The target is large ribosomal subunit protein bL21: MYAVFQSGGKQHRVSEGQTIRLEKLDIATGETIEFDQVLMIANGEEINIGAPLVDGGKIKAEIIAHGRGEKIKIVKFRRRKHYRKQQGHRQWFTDVKITGISA

The starting nanobody, numbered sequentially along its chain: ELQLVESGGGLVQAGGSLTVSCAASGRISNTLLMGWSRQAPGKERELVAGIFYYGITFYADSVKGRFTISRDNAKNTLYLQMNSLKPEDTAMYYCAAWARNGGSNRVTANDAYWGQGTQVTVSG

Backbone model:
Amino acid sequence: MYAVFQSGGKQHRVSEGQTIRLEKLDIATGETIEFDQVLMIANGEEINIGAPLVDGGKIKAEIIAHGRGEKIKIVKFRRRKHYRKQQGHRQWFTDVKITGISA
Amino acid sequence: ELQLVESGGGLVQAGGSLTVSCAASGRISNTLLMGWSRQAPGKERELVAGIFYYGITFYADSVKGRFTISRDNAKNTLYLQMNSLKPEDTAMYYCAAWARNGGSNRVTANDAYWGQGTQVTVSG
């Protein structure tokens, strides 16, 4: 059984027990969250495809950790100077463990 | 009737790239989801990439960041661009489409249209 849901403008294909990395969520480690932007739930041969959301679709997850990822090099070109300016930029993330998928 | 024909499979070295294509003919307007599934020897079929009728895509973790699904509506053709290929990507790749069944978005394998598959072999 797996589902596809949307969080932070990104789509995630997940199964129960899976840990995934999302864009930062402002929720404490150890707490739970429900995602309701569920696009699809596949259970064996039966597939429930949303139009665009699955009615009553919910994905439960536990907050495992927060952190900052590796630096992402951002290259900026300034038109009048024609040079590259590199900035270190770290994206904040939240790791969650999928604990339930239901509709 | 919707028909799907895959092409573009072949042998490629690890780290290489390959594009597989799926030509769709017949009625595609009721399609809710199109995608690419793969089946390696001794493994179950896995839906590795999908595109919903409204254009949003998704990927299995094993291919995310390496594979890109896209659709050309003018040619009724679905593509899978596979980059940074690994030996574990070796499989038969099937194009699939799920169409609405009697006004319901609940579909089964019997409601799916499948192509014949195209073999992708990645040598190390």

Nothing here was measured: structures and binding effects alike are computational predictions.

## Mutant 1: L33V/F58L/R106S

Predicted binding with L33V/F58L/R106S worsens sharply. In the starting nanobody, L33 rests on target I49, F58 covers target V4 and M40, and R106 forms a salt bridge with target E46. Shrinking two hydrophobic side chains may undermine the packing, but the mutant has no reliable pose to check this against.

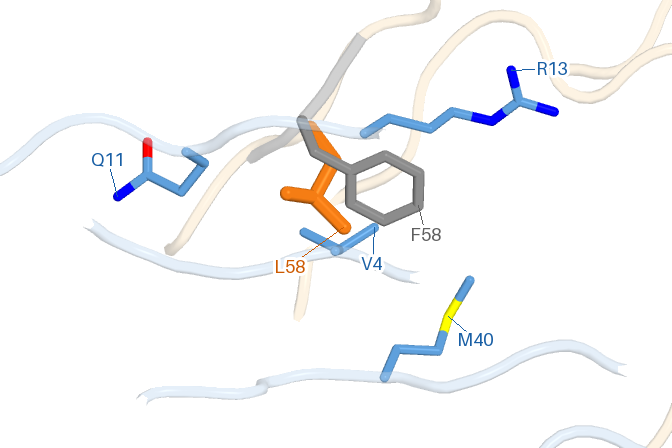
F58L overlaid on the earlier pose near target V4, Q11, R13 and M40, with the old side chain gray, the new one orange and target residues blue. Only one of the repeated predictions is pictured each time, with dashes for its possible hydrogen bonds; a bond that most other predictions lack is treated as absent in the text.

## Mutant 2: R106G

Relative to the start, R106G is predicted to strengthen the association and is carried forward. Glycine gives up the salt bridge to target E46 and packing on target N48. The pose shifts, and binder D61 and N105 lose hydrogen bonds too. These losses don't explain the gain.

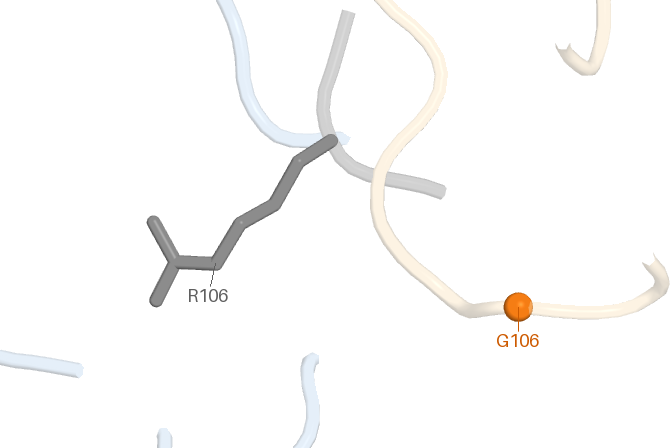
R106G, with the old binder overlaid on the new pose and no target residue near enough to draw.

## Mutant 3: I56N/G106V

The calculations indicate that I56N/G106V favors complex formation, so both changes stay. N56 keeps the contact with target Q11, and its polar amide adds a hydrogen bond to target Q6. V106 restores packing on target N48, while binder D61 regains its hydrogen bond to target Q18. Either change could be responsible.

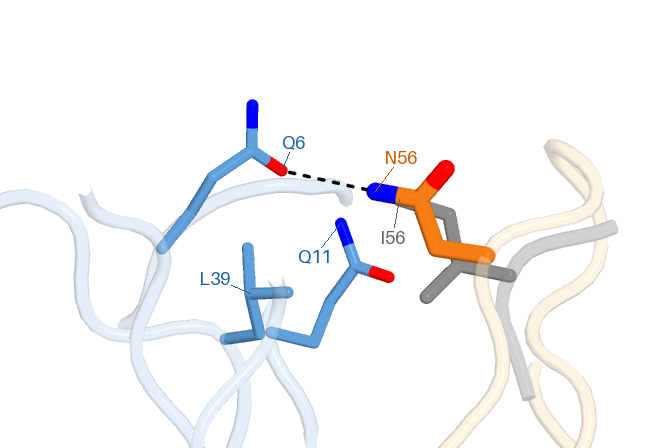
I56N beside target Q6, Q11 and L39.

## Mutant 4: Y59E/T108L

Against the best design so far, mutant 3, Y59E/T108L likely loses on predicted binding. Position 59 only grazes target R13 before and after, and L108 just reaches target E45 and E46, poor partners for leucine. Binder W98 also comes off target I47 and I49, which may be the greater cost.

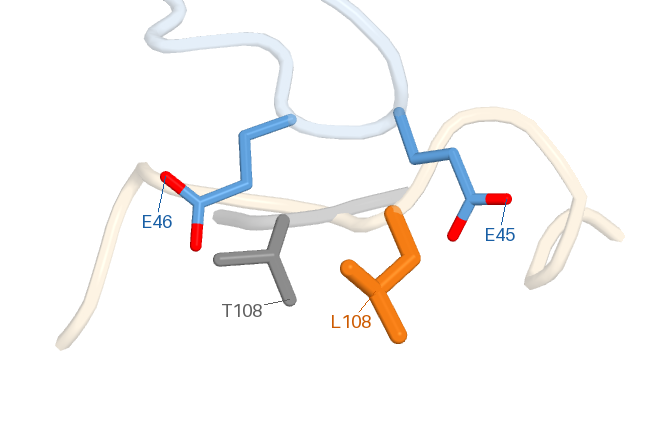
T108L near target E45 and E46, with the old binder overlaid on the new pose.

## Mutant 5: Y53F/T57Q

Modelled binding with Y53F/T57Q worsens. The ring at 53 sits against target A51 with or without its hydroxyl, and Q57 brushes target Q11 as threonine does. The contacts offer no clear explanation.

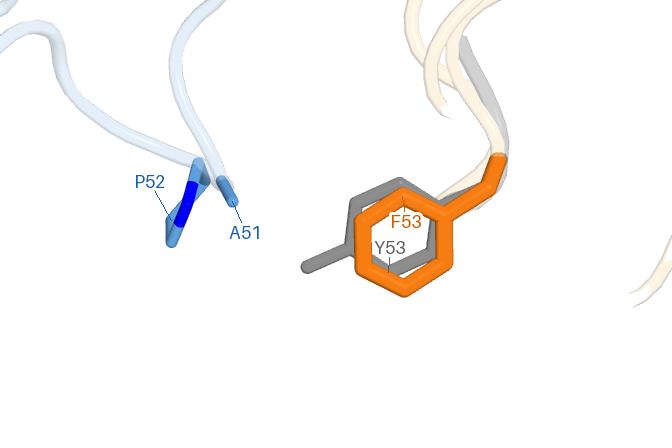
Y53F beside target A51 and P52.

## Mutant 6: L32V/T108I

Relative to the best design so far, L32V/T108I greatly weakens the predicted association. V32 still meets target I49, I108 now skims target E45 and E46, and binder L47 gains a backbone hydrogen bond to target R13. Shorter reach at 32 or a greasy group beside the glutamates could hurt, though neither obviously explains so large a drop.

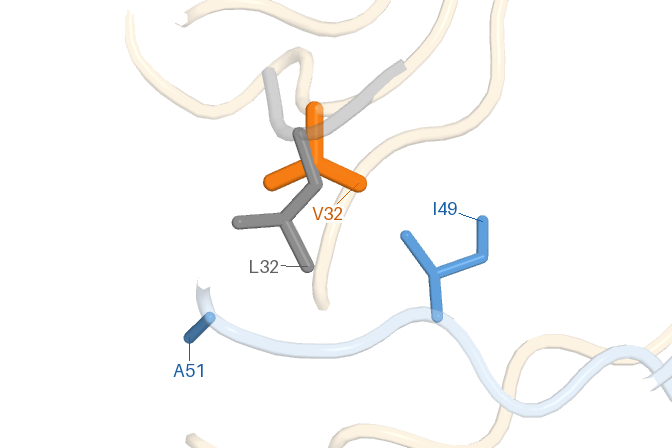
L32V beside target I49 and A51.

## Mutant 7: L32A/N56H/F58M

In the calculations, L32A/N56H/F58M strongly disfavors complex formation. It replaces the leucine on target I49, the amide bonded to target Q6 and the ring on target V4 and M40. No dependable pose emerges, so disrupted packing is only a plausible cause.

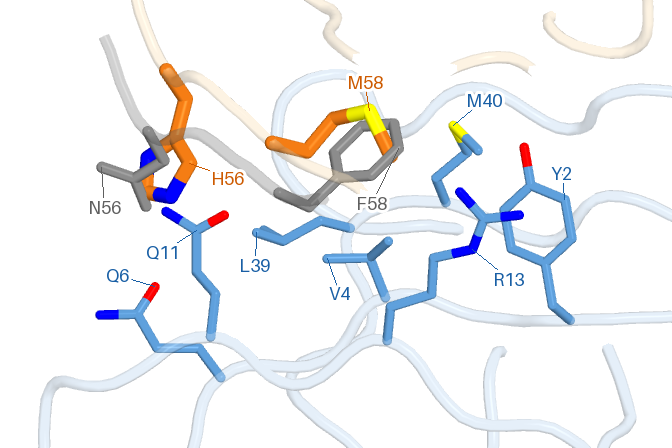
F58M and N56H with target Y2, V4, Q6, Q11, R13, L39 and M40.

## Mutant 8: Y54D/V106Y

Against mutant 3, Y54D/V106Y is expected to lose heavily on binding. Y106 keeps valine's contact with target N48, but D54 loses tyrosine's packing on target P52. Binder L32 and Y53 also leave target I49 and A51, despite new contacts from binder F52 and N56. Aromatic rings pack well on proline, making Y54D the likelier culprit, although it isn't tested alone.

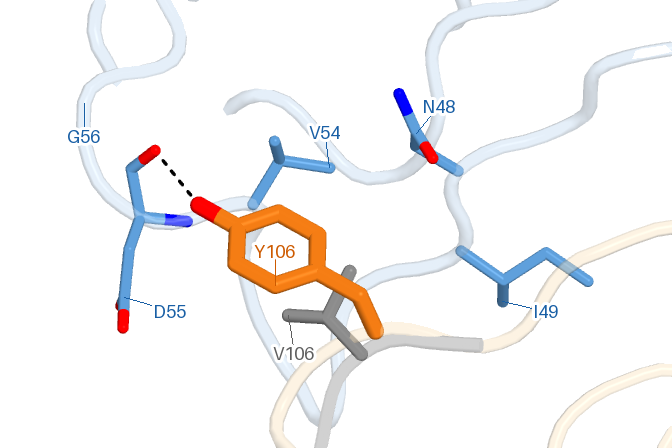
V106Y with target N48, I49, V54, D55 and G56.

## Mutant 9: A109L

Computed binding with A109L worsens. Alanine hardly reaches target E45, whereas leucine packs against target E45 and I47 and pairs its backbone with that of E45. The added contacts don't account for the loss, and show that touching more of the target need not help.

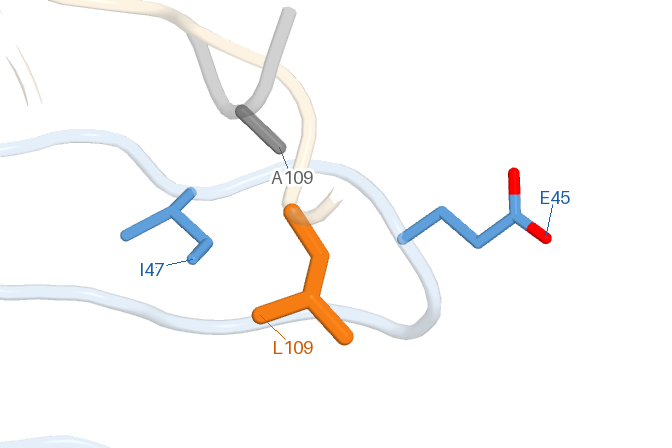
A109L near target E45 and I47, with the old binder overlaid on the new pose.

## Mutant 10: Y54F/V106M/A109K

Compared with the best design so far, Y54F/V106M/A109K weakens the modelled association. F54 keeps target P52 and adds target L39, M106 stays on target N48, and K109 makes a backbone hydrogen bond with target E45. Other contacts appear too, but binder Y53 leaves target A51 and binder W98 leaves target I49. Those hydrophobic losses may outweigh the additions.

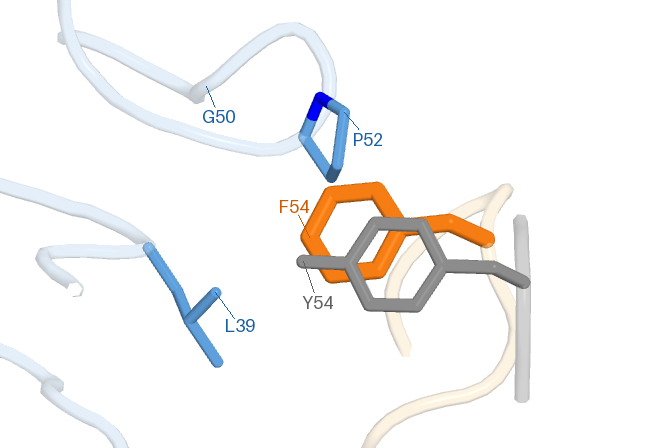
Y54F beside target L39, G50 and P52.

## Mutant 11: S29D/N56I

The calculations indicate that S29D/N56I disfavors complex formation. Position 29 has no lasting target contact either way. Isoleucine at 56 still meets target Q11 but cannot replace the amide's hydrogen bond to target Q6, suggesting that a bulky hydrophobe suits this polar spot poorly.

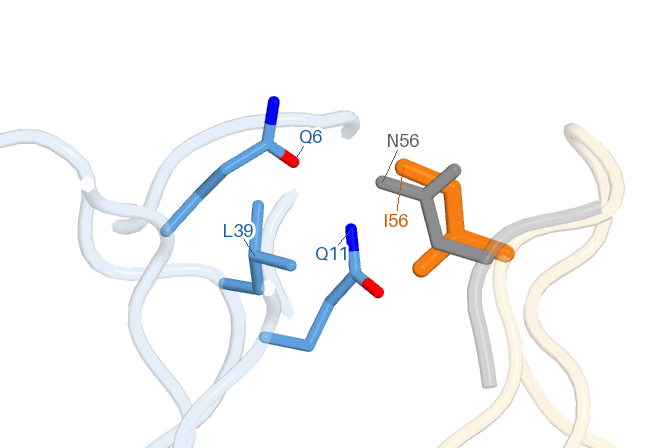
N56I beside target Q6, Q11 and L39.

## Mutant 12: N56A/W98F/T108K

Against mutant 3, N56A/W98F/T108K likely wins on predicted binding, and all three changes carry forward. A56 keeps the contact with target Q11 without bonding to target Q6, so that bond is dispensable here. F98 covers target I47 and I49 as tryptophan does, with a smaller ring. K108 packs against target E46, where threonine has no steady contact. Its positive charge plausibly suits that acidic patch, but the credit can't be divided.

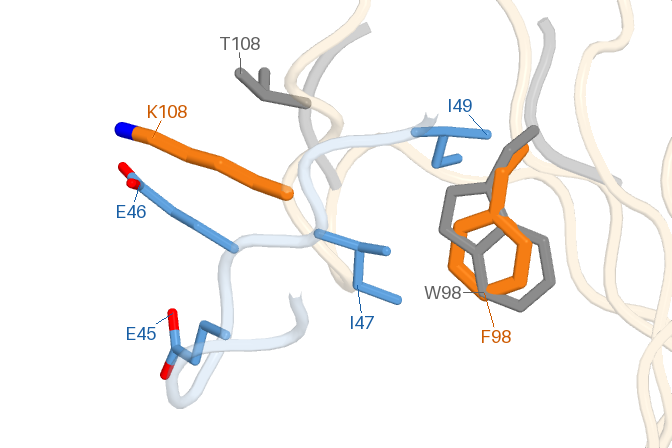
W98F and T108K with target E45, E46, I47 and I49.

## Mutant 13: L33F/N105D

Predicted binding with L33F/N105D falls far below that of mutant 12. F33 keeps target I49 and adds target M40. D105 retains the backbone pairing with target I49 but loses asparagine's additional hydrogen bond there, and brings a negative charge close to target D55. Binder V106 and K108 also come off target E46. Repulsion is a reasonable suspect, though the bulkier F33 may contribute.

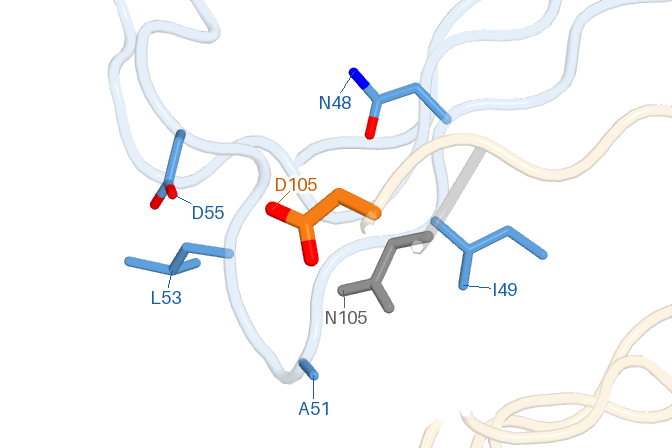
N105D with target N48, I49, A51, L53 and D55.

## Mutant 14: F52M/F58Y

Relative to the best design so far, F52M/F58Y greatly weakens the computed association. M52 keeps target L39 and M40 but trades target I49 for V4, and binder F98 loses I49 as well. Y58 keeps target V4 and M40 and adds target R13. Uncovering target I49 may be the problem, as may a new hydroxyl beside a hydrophobic patch.

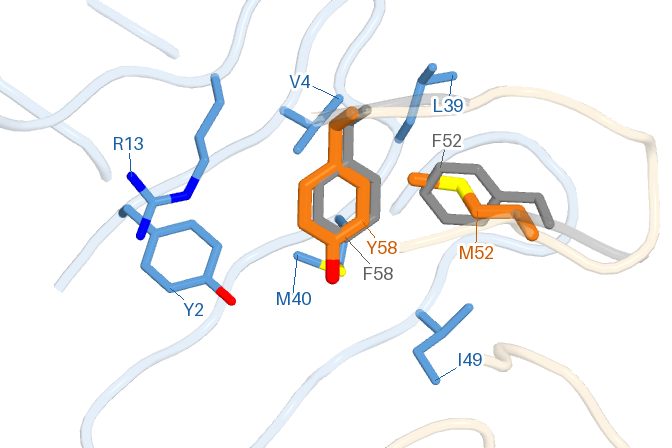
F58Y and F52M with target Y2, V4, R13, L39, M40 and I49.

## Mutant 15: V106I/K108T/N110R

In the calculations, V106I/K108T/N110R is roughly neutral toward complex formation and isn't kept. I106 meets target E46 and N48 just as valine does. T108 only grazes the target glutamates, and R110 newly brushes target E45. Either lysine's packing at 108 matters little or the other changes compensate.

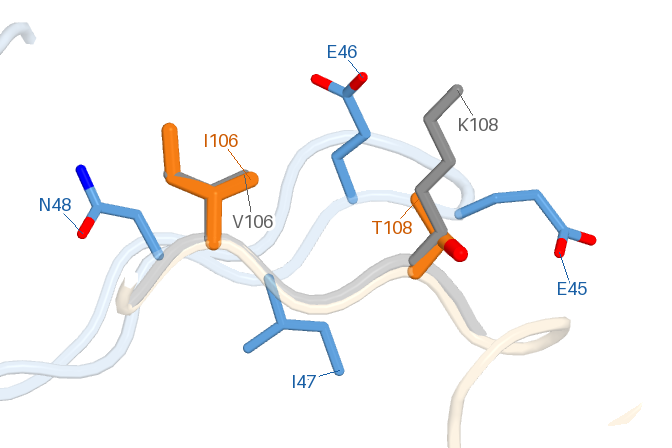
V106I and K108T with target E45, E46, I47 and N48.

## Mutant 16: V106F/V107Y/K108H

Against mutant 12, V106F/V107Y/K108H likely ties on predicted binding and isn't adopted. F106 keeps target N48 but loses target E46, H108 moves over to hydrogen-bond with target E45, and binder Y54 loses its hydrogen bond to target P52. Y107 preserves both the packing on target I49 and the backbone pairing with target I47, which may explain why a much larger side chain is tolerated.

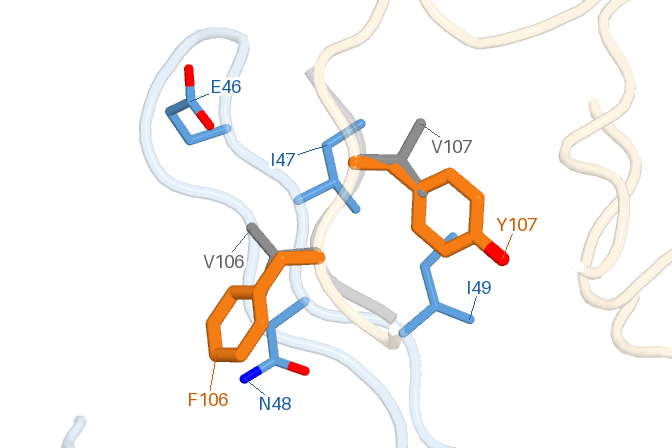
V107Y and V106F with target E46, I47, N48 and I49.

## Mutant 17: S29D/K108R

Modelled binding with S29D/K108R holds about level, so mutant 12 stays. Position 29 still has no stable target contact, while R108 turns lysine's packing on target E46 into a salt bridge without evident benefit. The apparent tolerance of S29D points toward N56I as the problem in mutant 11.

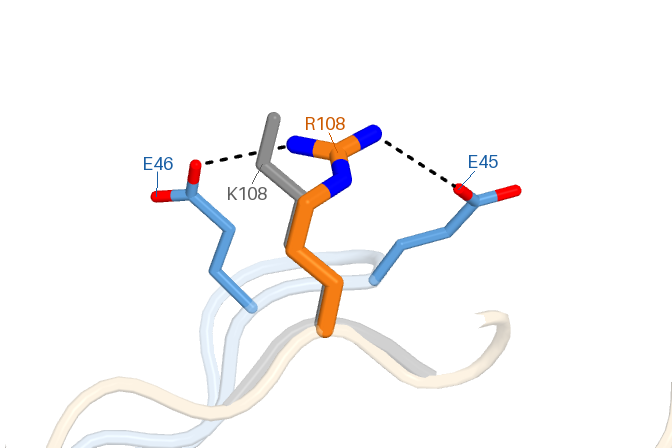
K108R beside target E45 and E46.

## Mutant 18: V106R

Relative to the best design so far, V106R leaves the predicted association essentially unaltered and isn't kept. Arginine retains the packing on target E46 and N48 and adds a salt bridge to E46. The cost of desolvating and ordering a long charged side chain may offset that attraction. Since removing this arginine helps in mutant 2, its salt bridge shows no advantage in either background.

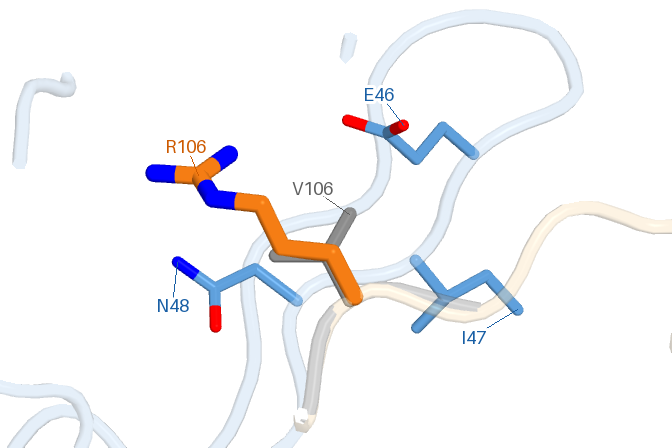
V106R beside target E46, I47 and N48.

## What the predictions favor

The best design overall is mutant 12, which carries I56A/W98F/R106V/T108K and is predicted to bind far better than the start, with a confidently modelled interface: ELQLVESGGGLVQAGGSLTVSCAASGRISNTLLMGWSRQAPGKERELVAGIFYYGATFYADSVKGRFTISRDNAKNTLYLQMNSLKPEDTAMYYCAAFARNGGSNVVKANDAYWGQGTQVTVSG

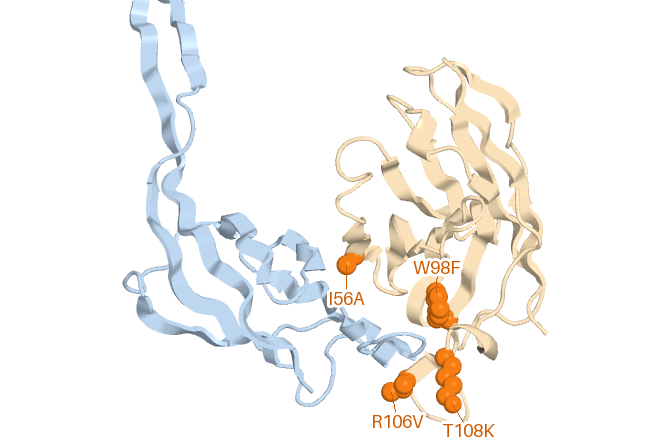
The final complex, with the target pale blue, the binder pale orange and side chains that differ from the start as orange spheres.

The predictions favor hydrophobic cover around target I49, supplied by binder L32, L33, F52, F98 and V107. Binder F52 and F58 extend that cover over target L39, M40 and V4, while Y53 and Y54 pack on target A51 and P52 and hydrogen-bond to their backbones.

In CDR3, binder positions 105, 107 and 109 pair backbone to backbone with target I49, I47 and E45. The favored side chains are a neutral amide at 105 and alanine at 109. Position 106 accepts varied residues, and 108 does best in designs with a polar or positive one. At binder 56, alanine or asparagine appears preferable to isoleucine.

The changes to avoid, mostly inferred from combined mutants, are shrinking binder L32, replacing L33, F52 or F58, putting an acid at 54 or 105, and placing large aliphatic residues at 108 or 109. Extra salt bridges to target E46 bring no predicted gain.